# Reshaping a minibinder against bacterial flavodoxin

The surface this minibinder covers on bacterial flavodoxin is made mostly of loops. They present exposed phenylalanine, leucine, isoleucine and methionine side chains, interspersed with polar residues and stretches of accessible backbone. The binder, 63 residues long, meets them with its first helix, two strands and the loop between them, and its C-terminal tail.

Target sequence: MKIAIRYYSKFGHSAQMAQVIGDVMGVKPESIETPLTEEVDILFVGAGLFLGKVNGGIKDFARSLNPQKVKKVVCFGSSAIVNSPVPQLRSIFEDLGFSVATESFSCHGSMGPIYGGHPNADDLQSLREFVSRNYK

Starting binder sequence: QSLRELINKAYIDQAVIVLRRRGISEEEARRMVERIETNEEEEIATVVARRNGETIRIEIYEQ

Modelled complex:
Amino acid sequence: MKIAIRYYSKFGHSAQMAQVIGDVMGVKPESIETPLTEEVDILFVGAGLFLGKVNGGIKDFARSLNPQKVKKVVCFGSSAIVNSPVPQLRSIFEDLGFSVATESFSCHGSMGPIYGGHPNADDLQSLREFVSRNYK
Amino acid sequence: QSLRELINKAYIDQAVIVLRRRGISEEEARRMVERIETNEEEEIATVVARRNGETIRIEIYEQ
Repeated sequence: MKIAIRYYSKFGHSAQMAQVIGDVMGVKPESIETPLTEEVDILFVGAGLFLGKVNGGIKDFARSLNPQKVKKVVCFGSSAIVNSPVPQLRSIFEDLGFSVATESFSCHGSMGPIYGGHPNADDLQSLREFVSRNYK
Repeated sequence: QSLRELINKAYIDQAVIVLRRRGISEEEARRMVERIETNEEEEIATVVARRNGETIRIEIYEQ
């Protein structure tokens, strides 16, 4: 099984989540700025929200891929204000012809000049359990 | 109430916490807030507050 993990993370939150997925799956996560040129069975894609929107780099990354080379996309992320980045991530990839998994993971994000303790150990353990349950 | 109003309120609430930590009452802190400036490239929202002609800029991060 070939796995890739790609994330957009300005302040480290989605990168921390991506690292947990990477630890479970035995794969090094990379930012969306690292090209994905190989065929993969599962692509984990993660982001947060800013002003209610997923960063435009995610759409640019999705456009750089061949849907025929990615069998399944699994979305993850966090948000501080609205419920989840997952619907936007799903829409971006589905609109471009990817097969997106119905299972996804999201948790609360944080705001402020002091990042408010998320992702905490419970969030990261829940993510570990999600990945282990569905993909190992 | 719009999504933008919800987001703006969230940023203002964070700025008020910062101002209260500096000893300003919540009531005064809310009156001091003038506007929110956004930098989409850096994903930073800055709450601009004014007090007695002095400008205070509070950078708020969202993740």

Every structure and binding effect described here is computed, not measured. Each mutant is built from and compared with the current lead, the best design up to that point. Substitutions are always in the binder, and the residues they contact are always in the target.

## Glutamate 62 to aspartate

In the binder's tail, Glu62 rests against the target's Phe50 and Ile81 and hydrogen bonds to the backbone of Leu51. Shortening it to aspartate is predicted to destabilize the complex. The mutant has no reliable modelled position, so we can only suppose that, in this setting, the shorter side chain reaches its partners less easily.

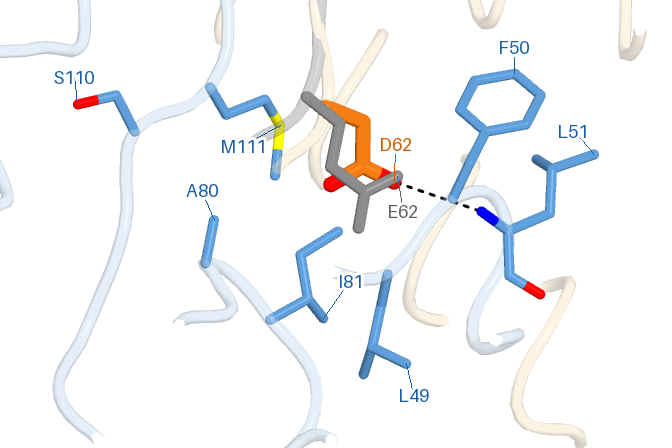
Glutamate 62 to aspartate, with the old side chain in gray, the new one in orange, and target residues including Phe50, Leu51 and Ile81 in blue. Here and below, any dashes link polar atoms that lie close in one sampled model; some don't hold up in repeat predictions, and the text doesn't count them.

## Arginine 21 to tyrosine, isoleucine 44 to glutamine, isoleucine 60 to valine

The binder's Ile60 lies against the target's Met111 and Gly112, while Arg21 only grazes Ile114, and Ile44 brushes Phe11 and Phe50. With all three replaced, predicted affinity falls. The mutant's placement is too uncertain to show which substitution is responsible.

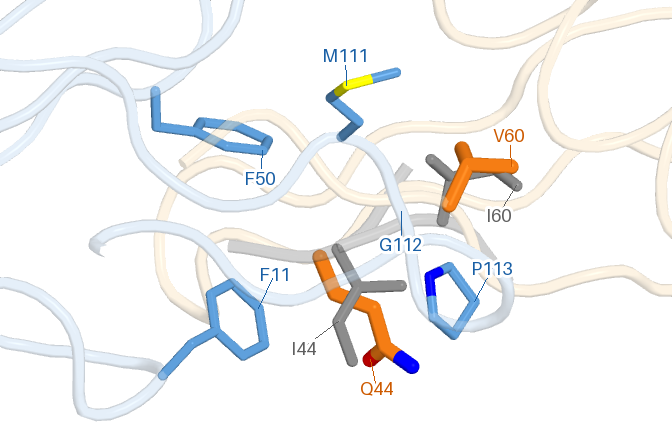
Isoleucine 60 to valine and isoleucine 44 to glutamine, beside the target's Phe11, Phe50 and Met111.

## Glutamate 62 to glutamine

Glutamine keeps the length of Glu62 but removes its charge, next to the target's Phe50, Ile81 and Leu51 backbone. Predicted affinity falls, and no dependable binding geometry emerges. One possibility is that a neutral amide accepts the backbone hydrogen bond less well than a carboxylate does.

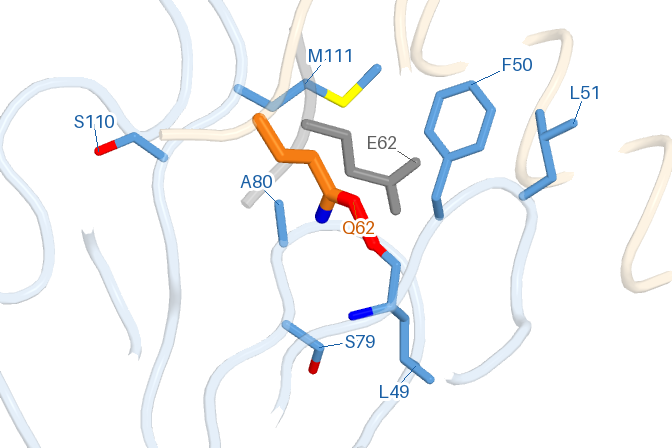
Glutamate 62 to glutamine, near the target's Leu49, Phe50 and Leu51.

## Asparagine 39 to serine, glutamate 43 to leucine, glutamate 62 to aspartate

On the binder's second strand, Glu43 hydrogen bonds to the target's Tyr8 and Asn55 and leans on Lys10 and Phe50. This mutant replaces it along with Asn39, which skims Phe50, and Glu62, which holds the Leu51 backbone. The combination is predicted to destabilize the complex, leaving the starting design as the current lead. Leucine cannot make glutamate's side-chain hydrogen bonds, but without a trustworthy structure the cause stays open.

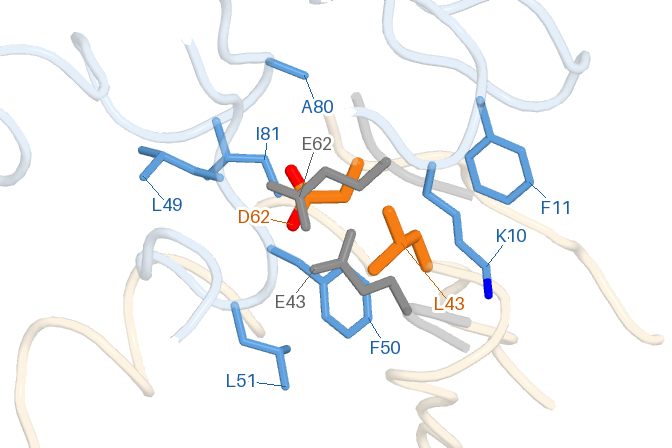
Glutamate 62 to aspartate and glutamate 43 to leucine, with the target's Lys10, Phe50 and Leu51.

## Leucine 6 to isoleucine, glutamine 14 to tyrosine, isoleucine 17 to tryptophan

These substitutions run along the binder's first helix. Leu6 hardly reaches the target's Ile81, Gln14 sits against Met111, and Ile17 has no consistent partner. Predicted affinity rises, and the mutant becomes the current lead.

Tyr14 now contacts the target's Tyr115 as well as Met111, and Trp17 reaches Ile114. Ile6 stays peripheral, while the binder's Tyr61 loses touch with Pro113. The large aromatic rings plausibly cover nonpolar surface that smaller side chains leave exposed, though no single substitution can take the credit.

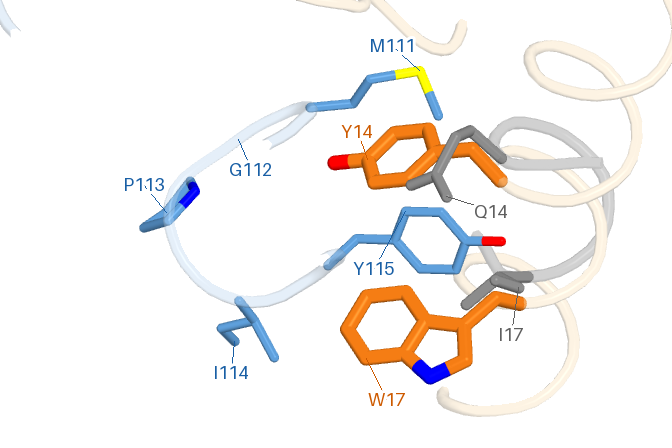
Glutamine 14 to tyrosine and isoleucine 17 to tryptophan, along the target segment from Met111 to Tyr115.

## Threonine 38 to valine, tyrosine 61 to proline, glutamine 63 to aspartate

Thr38, on the binder's first strand, touches the target's Leu51. In the tail, Tyr61 and Gln63 both meet Phe11, and Gln63 also hydrogen bonds to His13 and, backbone to backbone, to Ser110. Together the substitutions are predicted to stabilize the complex, and all three are carried forward.

Val38 contacts both Phe50 and Leu51, and Pro61 both Phe11 and Met111. Asp63 hydrogen bonds to the target's Ser9 and to the backbone from Lys10 through His13. Backbone NH groups in such a loop make a natural home for a negative charge, valine suits nonpolar neighbours, and proline may stiffen the tail. Any of these could offset the binder's losses: the salt bridge from Glu42 to Lys10 and the hydrogen bond from Glu43 to Tyr8.

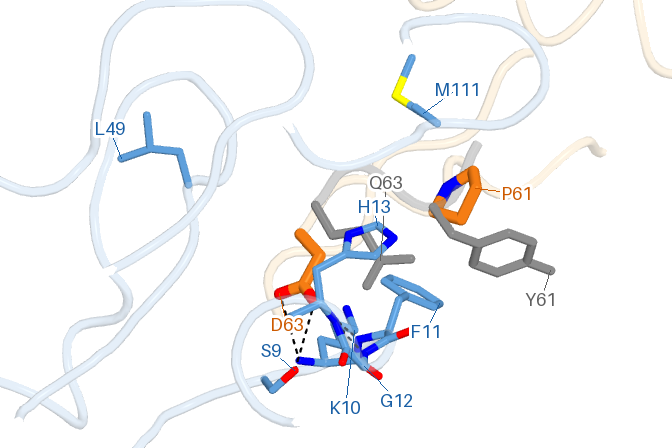
Glutamine 63 to aspartate and tyrosine 61 to proline, with the target's Ser9 through His13 and Met111.

## Arginine 4 to methionine, isoleucine 44 to serine, aspartate 63 to glutamate

The binder's Asp63 nestles in the target loop around Phe11, whereas Arg4 makes only glancing contact with Leu51, and Ile44 with Lys10 and Phe50. For this mutant, predicted affinity falls.

Glu63 keeps the loop hydrogen bonds and extends them to Ser14, and the other new residues remain marginal. However, the binder's Val38 loses Phe50 and Glu62 loses Leu49. The longer side chain may nudge the binder out of register; extra hydrogen bonds alone do not ensure a better prediction.

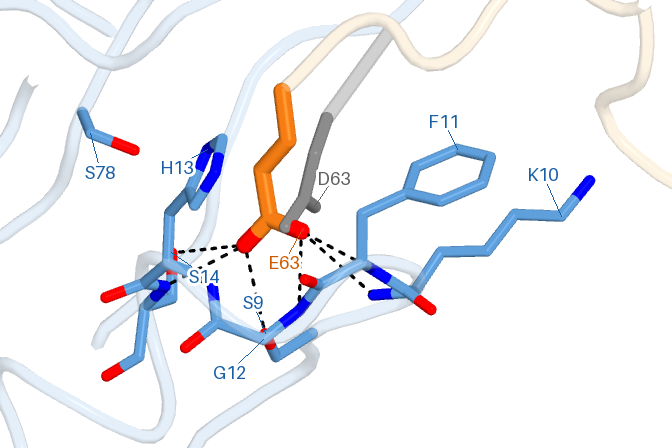
Aspartate 63 to glutamate, beside the target's Ser9 through Ser14.

## Glutamate 62 to aspartate, between Pro61 and Asp63

In the current lead, Glu62 touches the target's Leu49, Phe50, Ile81 and Met111 and hydrogen bonds to the Leu51 backbone. With aspartate in its place, predicted affinity rises, and this mutant takes over as the current lead.

Asp62 keeps just the Phe50 contact and the Leu51 bond. The binder's Glu43 regains its bond to Tyr8, while Asp63 gives up those to Ser9 and Lys10. These trades do not clearly explain the gain. Since the same substitution lowers predicted affinity in the starting design, its value depends on context, and perhaps the remodelled tail positions a shorter acid better.

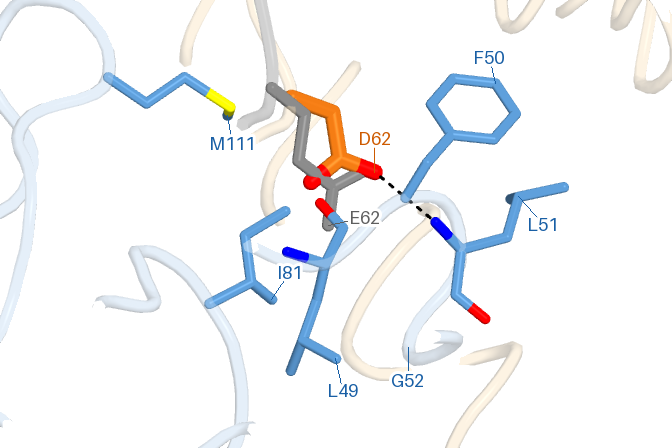
Glutamate 62 to aspartate, with the target's Leu49 through Gly52, Ile81 and Met111.

## Leucine 3 to asparagine, tyrosine 11 to histidine, aspartate 62 to glycine

On the binder's helix, Leu3 covers the target's Val82 and Tyr11 covers Leu51 and Ile81; in the tail, Asp62 holds the Leu51 backbone. Predicted affinity falls sharply when all three change. Asn3 still meets Val82, but His11 shifts to Met111 and Gly62 loses the hydrogen bond. Poorer nonpolar coverage and a looser tail may both contribute.

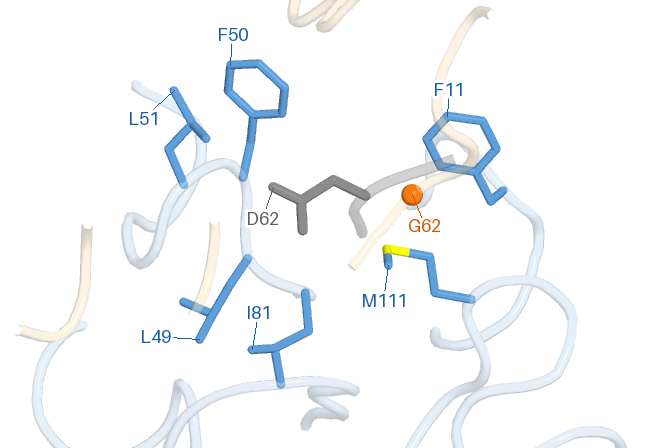
Aspartate 62 to glycine, near the target's Phe11, Phe50 and Leu51.

## Leucine 3 to tyrosine, tyrosine 14 to phenylalanine, aspartate 63 to leucine

The binder's Leu3 touches the target's Val82, Tyr14 lies over Met111 and Gly112, and Asp63 hydrogen bonds to the backbones of Phe11 and Leu49. This set is predicted to destabilize the complex severely.

Tyr3 and Phe14 retain the old contacts, with Tyr3 adding Gly52. Leu63 still touches Phe11 but loses the hydrogen bonds, making it the likeliest culprit, although its effect is not isolated.

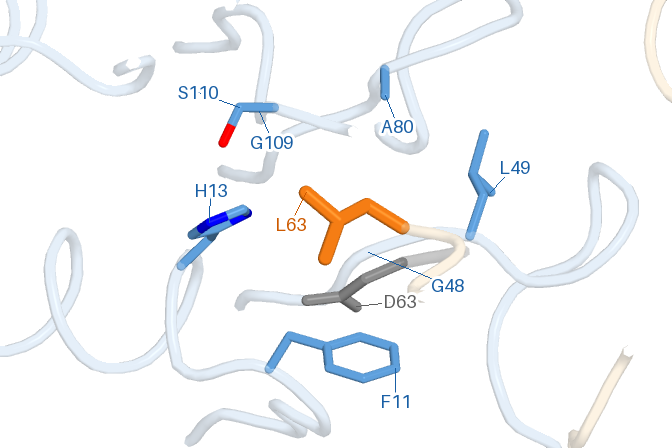
Aspartate 63 to leucine, among the target's Phe11, His13 and Leu49.

## Aspartate 62 to methionine

Here the only substitution puts methionine in place of Asp62, which touches the target's Phe50 and bonds to the Leu51 backbone. The result is a large fall in predicted affinity. Met62 contacts Phe11 and Phe50, but the Leu51 bond disappears, as do the bonds from neighbouring Asp63 to Phe11 and Leu49. Nonpolar contact seems a poor exchange for the tail's polar anchoring.

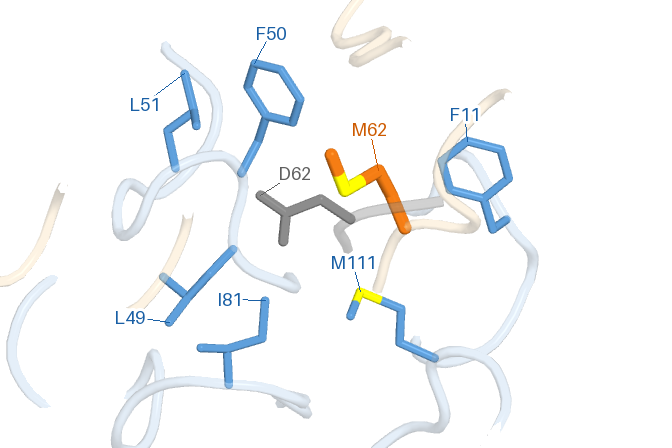
Aspartate 62 to methionine, beside the target's Phe11, Phe50 and Leu51.

## Valine 38 to leucine, aspartate 62 to leucine, aspartate 63 to threonine

The binder's Val38 sits against the target's Phe50 and Leu51, while the tail aspartates bond to the backbone at Leu51, Phe11 and Leu49. Replacing them makes predicted affinity fall steeply. Leu38 keeps only Leu51, Leu62 moves to Phe11, and Thr63 bonds only to Leu49. Removing both acids probably weakens the tail's hold, and the bulkier residue 38 may add to the cost.

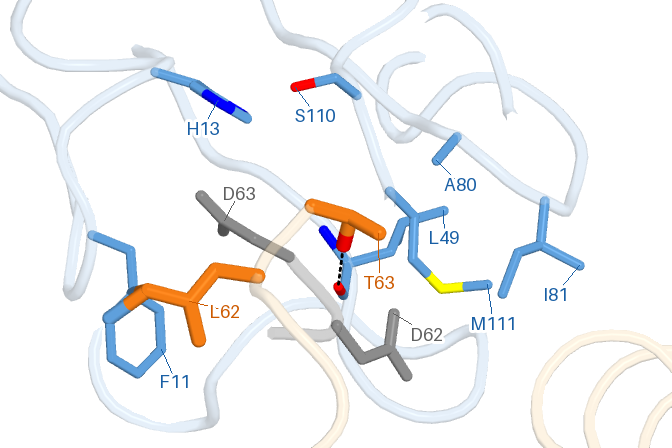
Aspartate 63 to threonine and aspartate 62 to leucine, with the target's Phe11, His13 and Leu49.

## Isoleucine 7 to methionine, alanine 45 to glutamate, aspartate 62 to arginine

The binder's Ile7 fits among the target's Leu51, Ile81 and Val82, while Ala45 and Asp62 both touch Phe50. The substitutions are predicted to destabilize the complex greatly, and the mutant cannot be placed with confidence. A new charge against Phe50 and a reversed charge by the Leu51 backbone are both plausible causes.

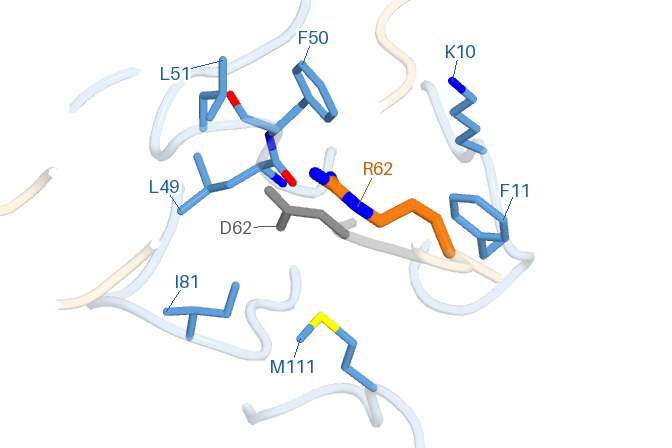
Aspartate 62 to arginine, with the mutant laid onto the current lead's pose near the target's Phe50 and Leu51.

## Glutamate 43 to leucine

The binder's Glu43 hydrogen bonds to the target's Tyr8 and Asn55 and also contacts Lys10 and Phe50. With leucine there, predicted affinity falls a long way. Leu43 preserves the Phe50 contact and a backbone hydrogen bond to Lys10, but the bonds to Tyr8 and Asn55 are gone. The binder's nearby Glu40 and Glu42 lose contacts too, suggesting that the carboxylate helps position this whole stretch.

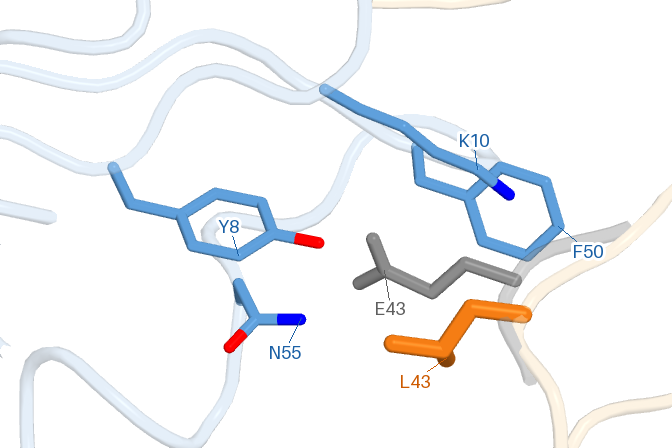
Glutamate 43 to leucine, with the target's Tyr8, Lys10, Phe50 and Asn55.

## Isoleucine 60 to arginine

At the base of the binder's tail, Ile60 rests on the target's Met111. Arginine is predicted to destabilize the complex markedly. It keeps Met111, adds Phe11 and bonds to the Ser110 backbone, yet the binder's Pro61 loses Met111, Asp62 loses Phe50 and Glu40 loses Leu51. Accommodating the long, charged side chain appears to disturb the fit elsewhere.

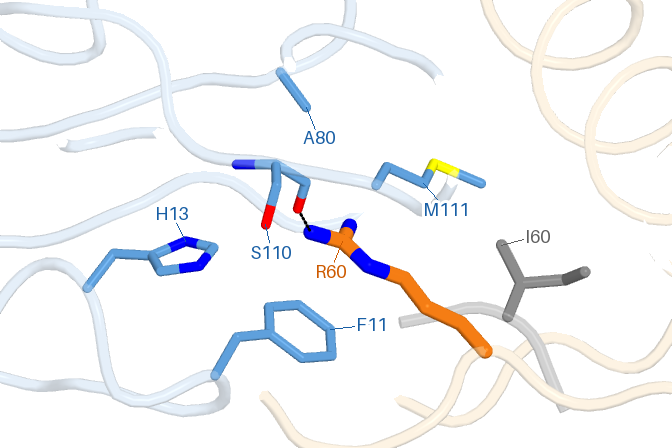
Isoleucine 60 to arginine, near the target's Phe11, Ser110 and Met111.

## Alanine 45 to tyrosine

Ala45, on the binder's second strand, sets its methyl group against the target's Phe50. Enlarging it to tyrosine brings a steep fall in predicted affinity. The ring reaches both Phe50 and Leu51, but the binder's Val38 and Glu40 lose Leu51, and Asp62 loses Phe50. Tyrosine probably acts as a wedge where a small residue lets the surfaces close.

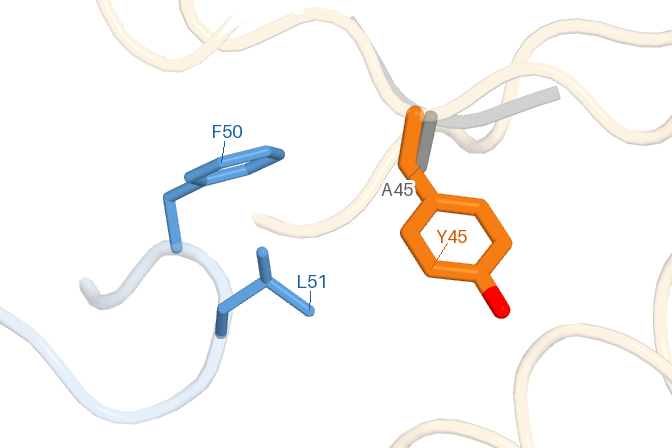
Alanine 45 to tyrosine, beside the target's Phe50 and Leu51.

## Tyrosine 14 to leucine, glutamate 42 to methionine, proline 61 to serine

The binder's Tyr14 covers the target's Met111 and Gly112, Glu42 bonds through its backbone to Lys10, and Pro61 touches Phe11 and Met111. Predicted affinity falls heavily, and the mutant's position is too uncertain to read contacts from. Losing the aromatic ring or the proline's rigidity could matter, but the effects cannot be separated.

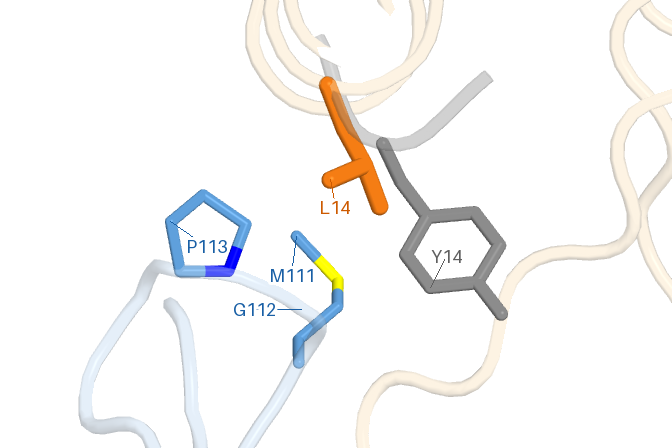
Tyrosine 14 to leucine, with the target's Met111, Gly112 and Pro113.

## Isoleucine 6 to valine

The binder's Ile6 only brushes the target's Ile81. Trimming it to valine leaves predicted affinity essentially unchanged, and the current lead stays. Val6 makes the same faint contact, consistent with a position at the rim of the interface.

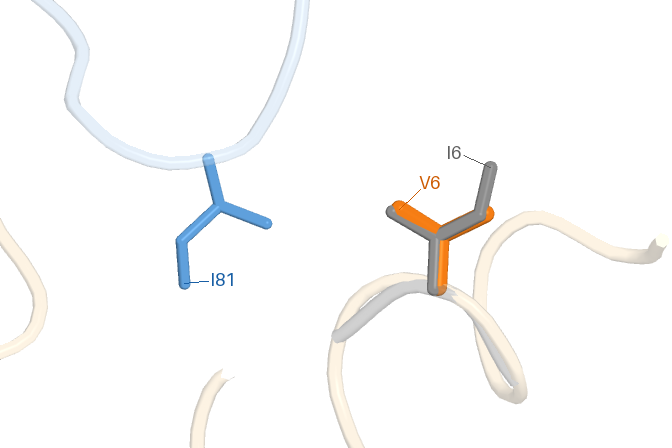
Isoleucine 6 to valine, next to the target's Ile81.

## The final design

The best design overall carries leucine 6 to isoleucine, glutamine 14 to tyrosine, isoleucine 17 to tryptophan, threonine 38 to valine, tyrosine 61 to proline, glutamate 62 to aspartate and glutamine 63 to aspartate. Its predicted affinity is far above that of the starting binder, and its interface is modelled with confidence.

Final binder sequence: QSLREIINKAYIDYAVWVLRRRGISEEEARRMVERIEVNEEEEIATVVARRNGETIRIEIPDD

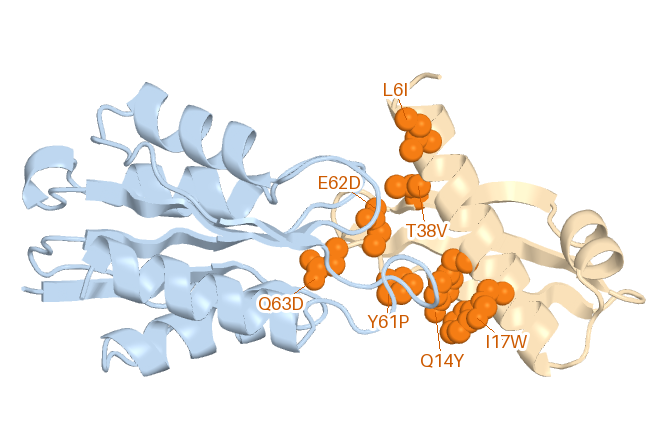
The whole final complex, with flavodoxin in pale blue, the binder in pale orange and the side chains that differ from the start as orange spheres.

## What this flavodoxin surface wants

The predictions favor nonpolar cover for the target's exposed loops. The binder's Leu3, Ile7, Ala10 and Tyr11 cover the patch formed by Leu51, Ile81 and Val82, while Val38 and a small Ala45 meet Phe50. Aromatic Tyr14 and Trp17 lie along the target's Met111 to Pro113, and Ile60 and Pro61 also rest on Met111. The aromatics, valine and proline arrive in groups, so their individual worth is less certain.

The predictions also favor well-placed acids on the binder: Glu43 toward the target's Tyr8 and Asn55, Asp62 at the Leu51 backbone, and Asp63 at the Phe11 backbone. Aspartate is preferred to glutamate at 62 only in the remodelled binder. What they argue against is swapping these acids for nonpolar residues, or putting a bulky ring at 45 or arginine at 60, where new contacts come at the expense of existing ones.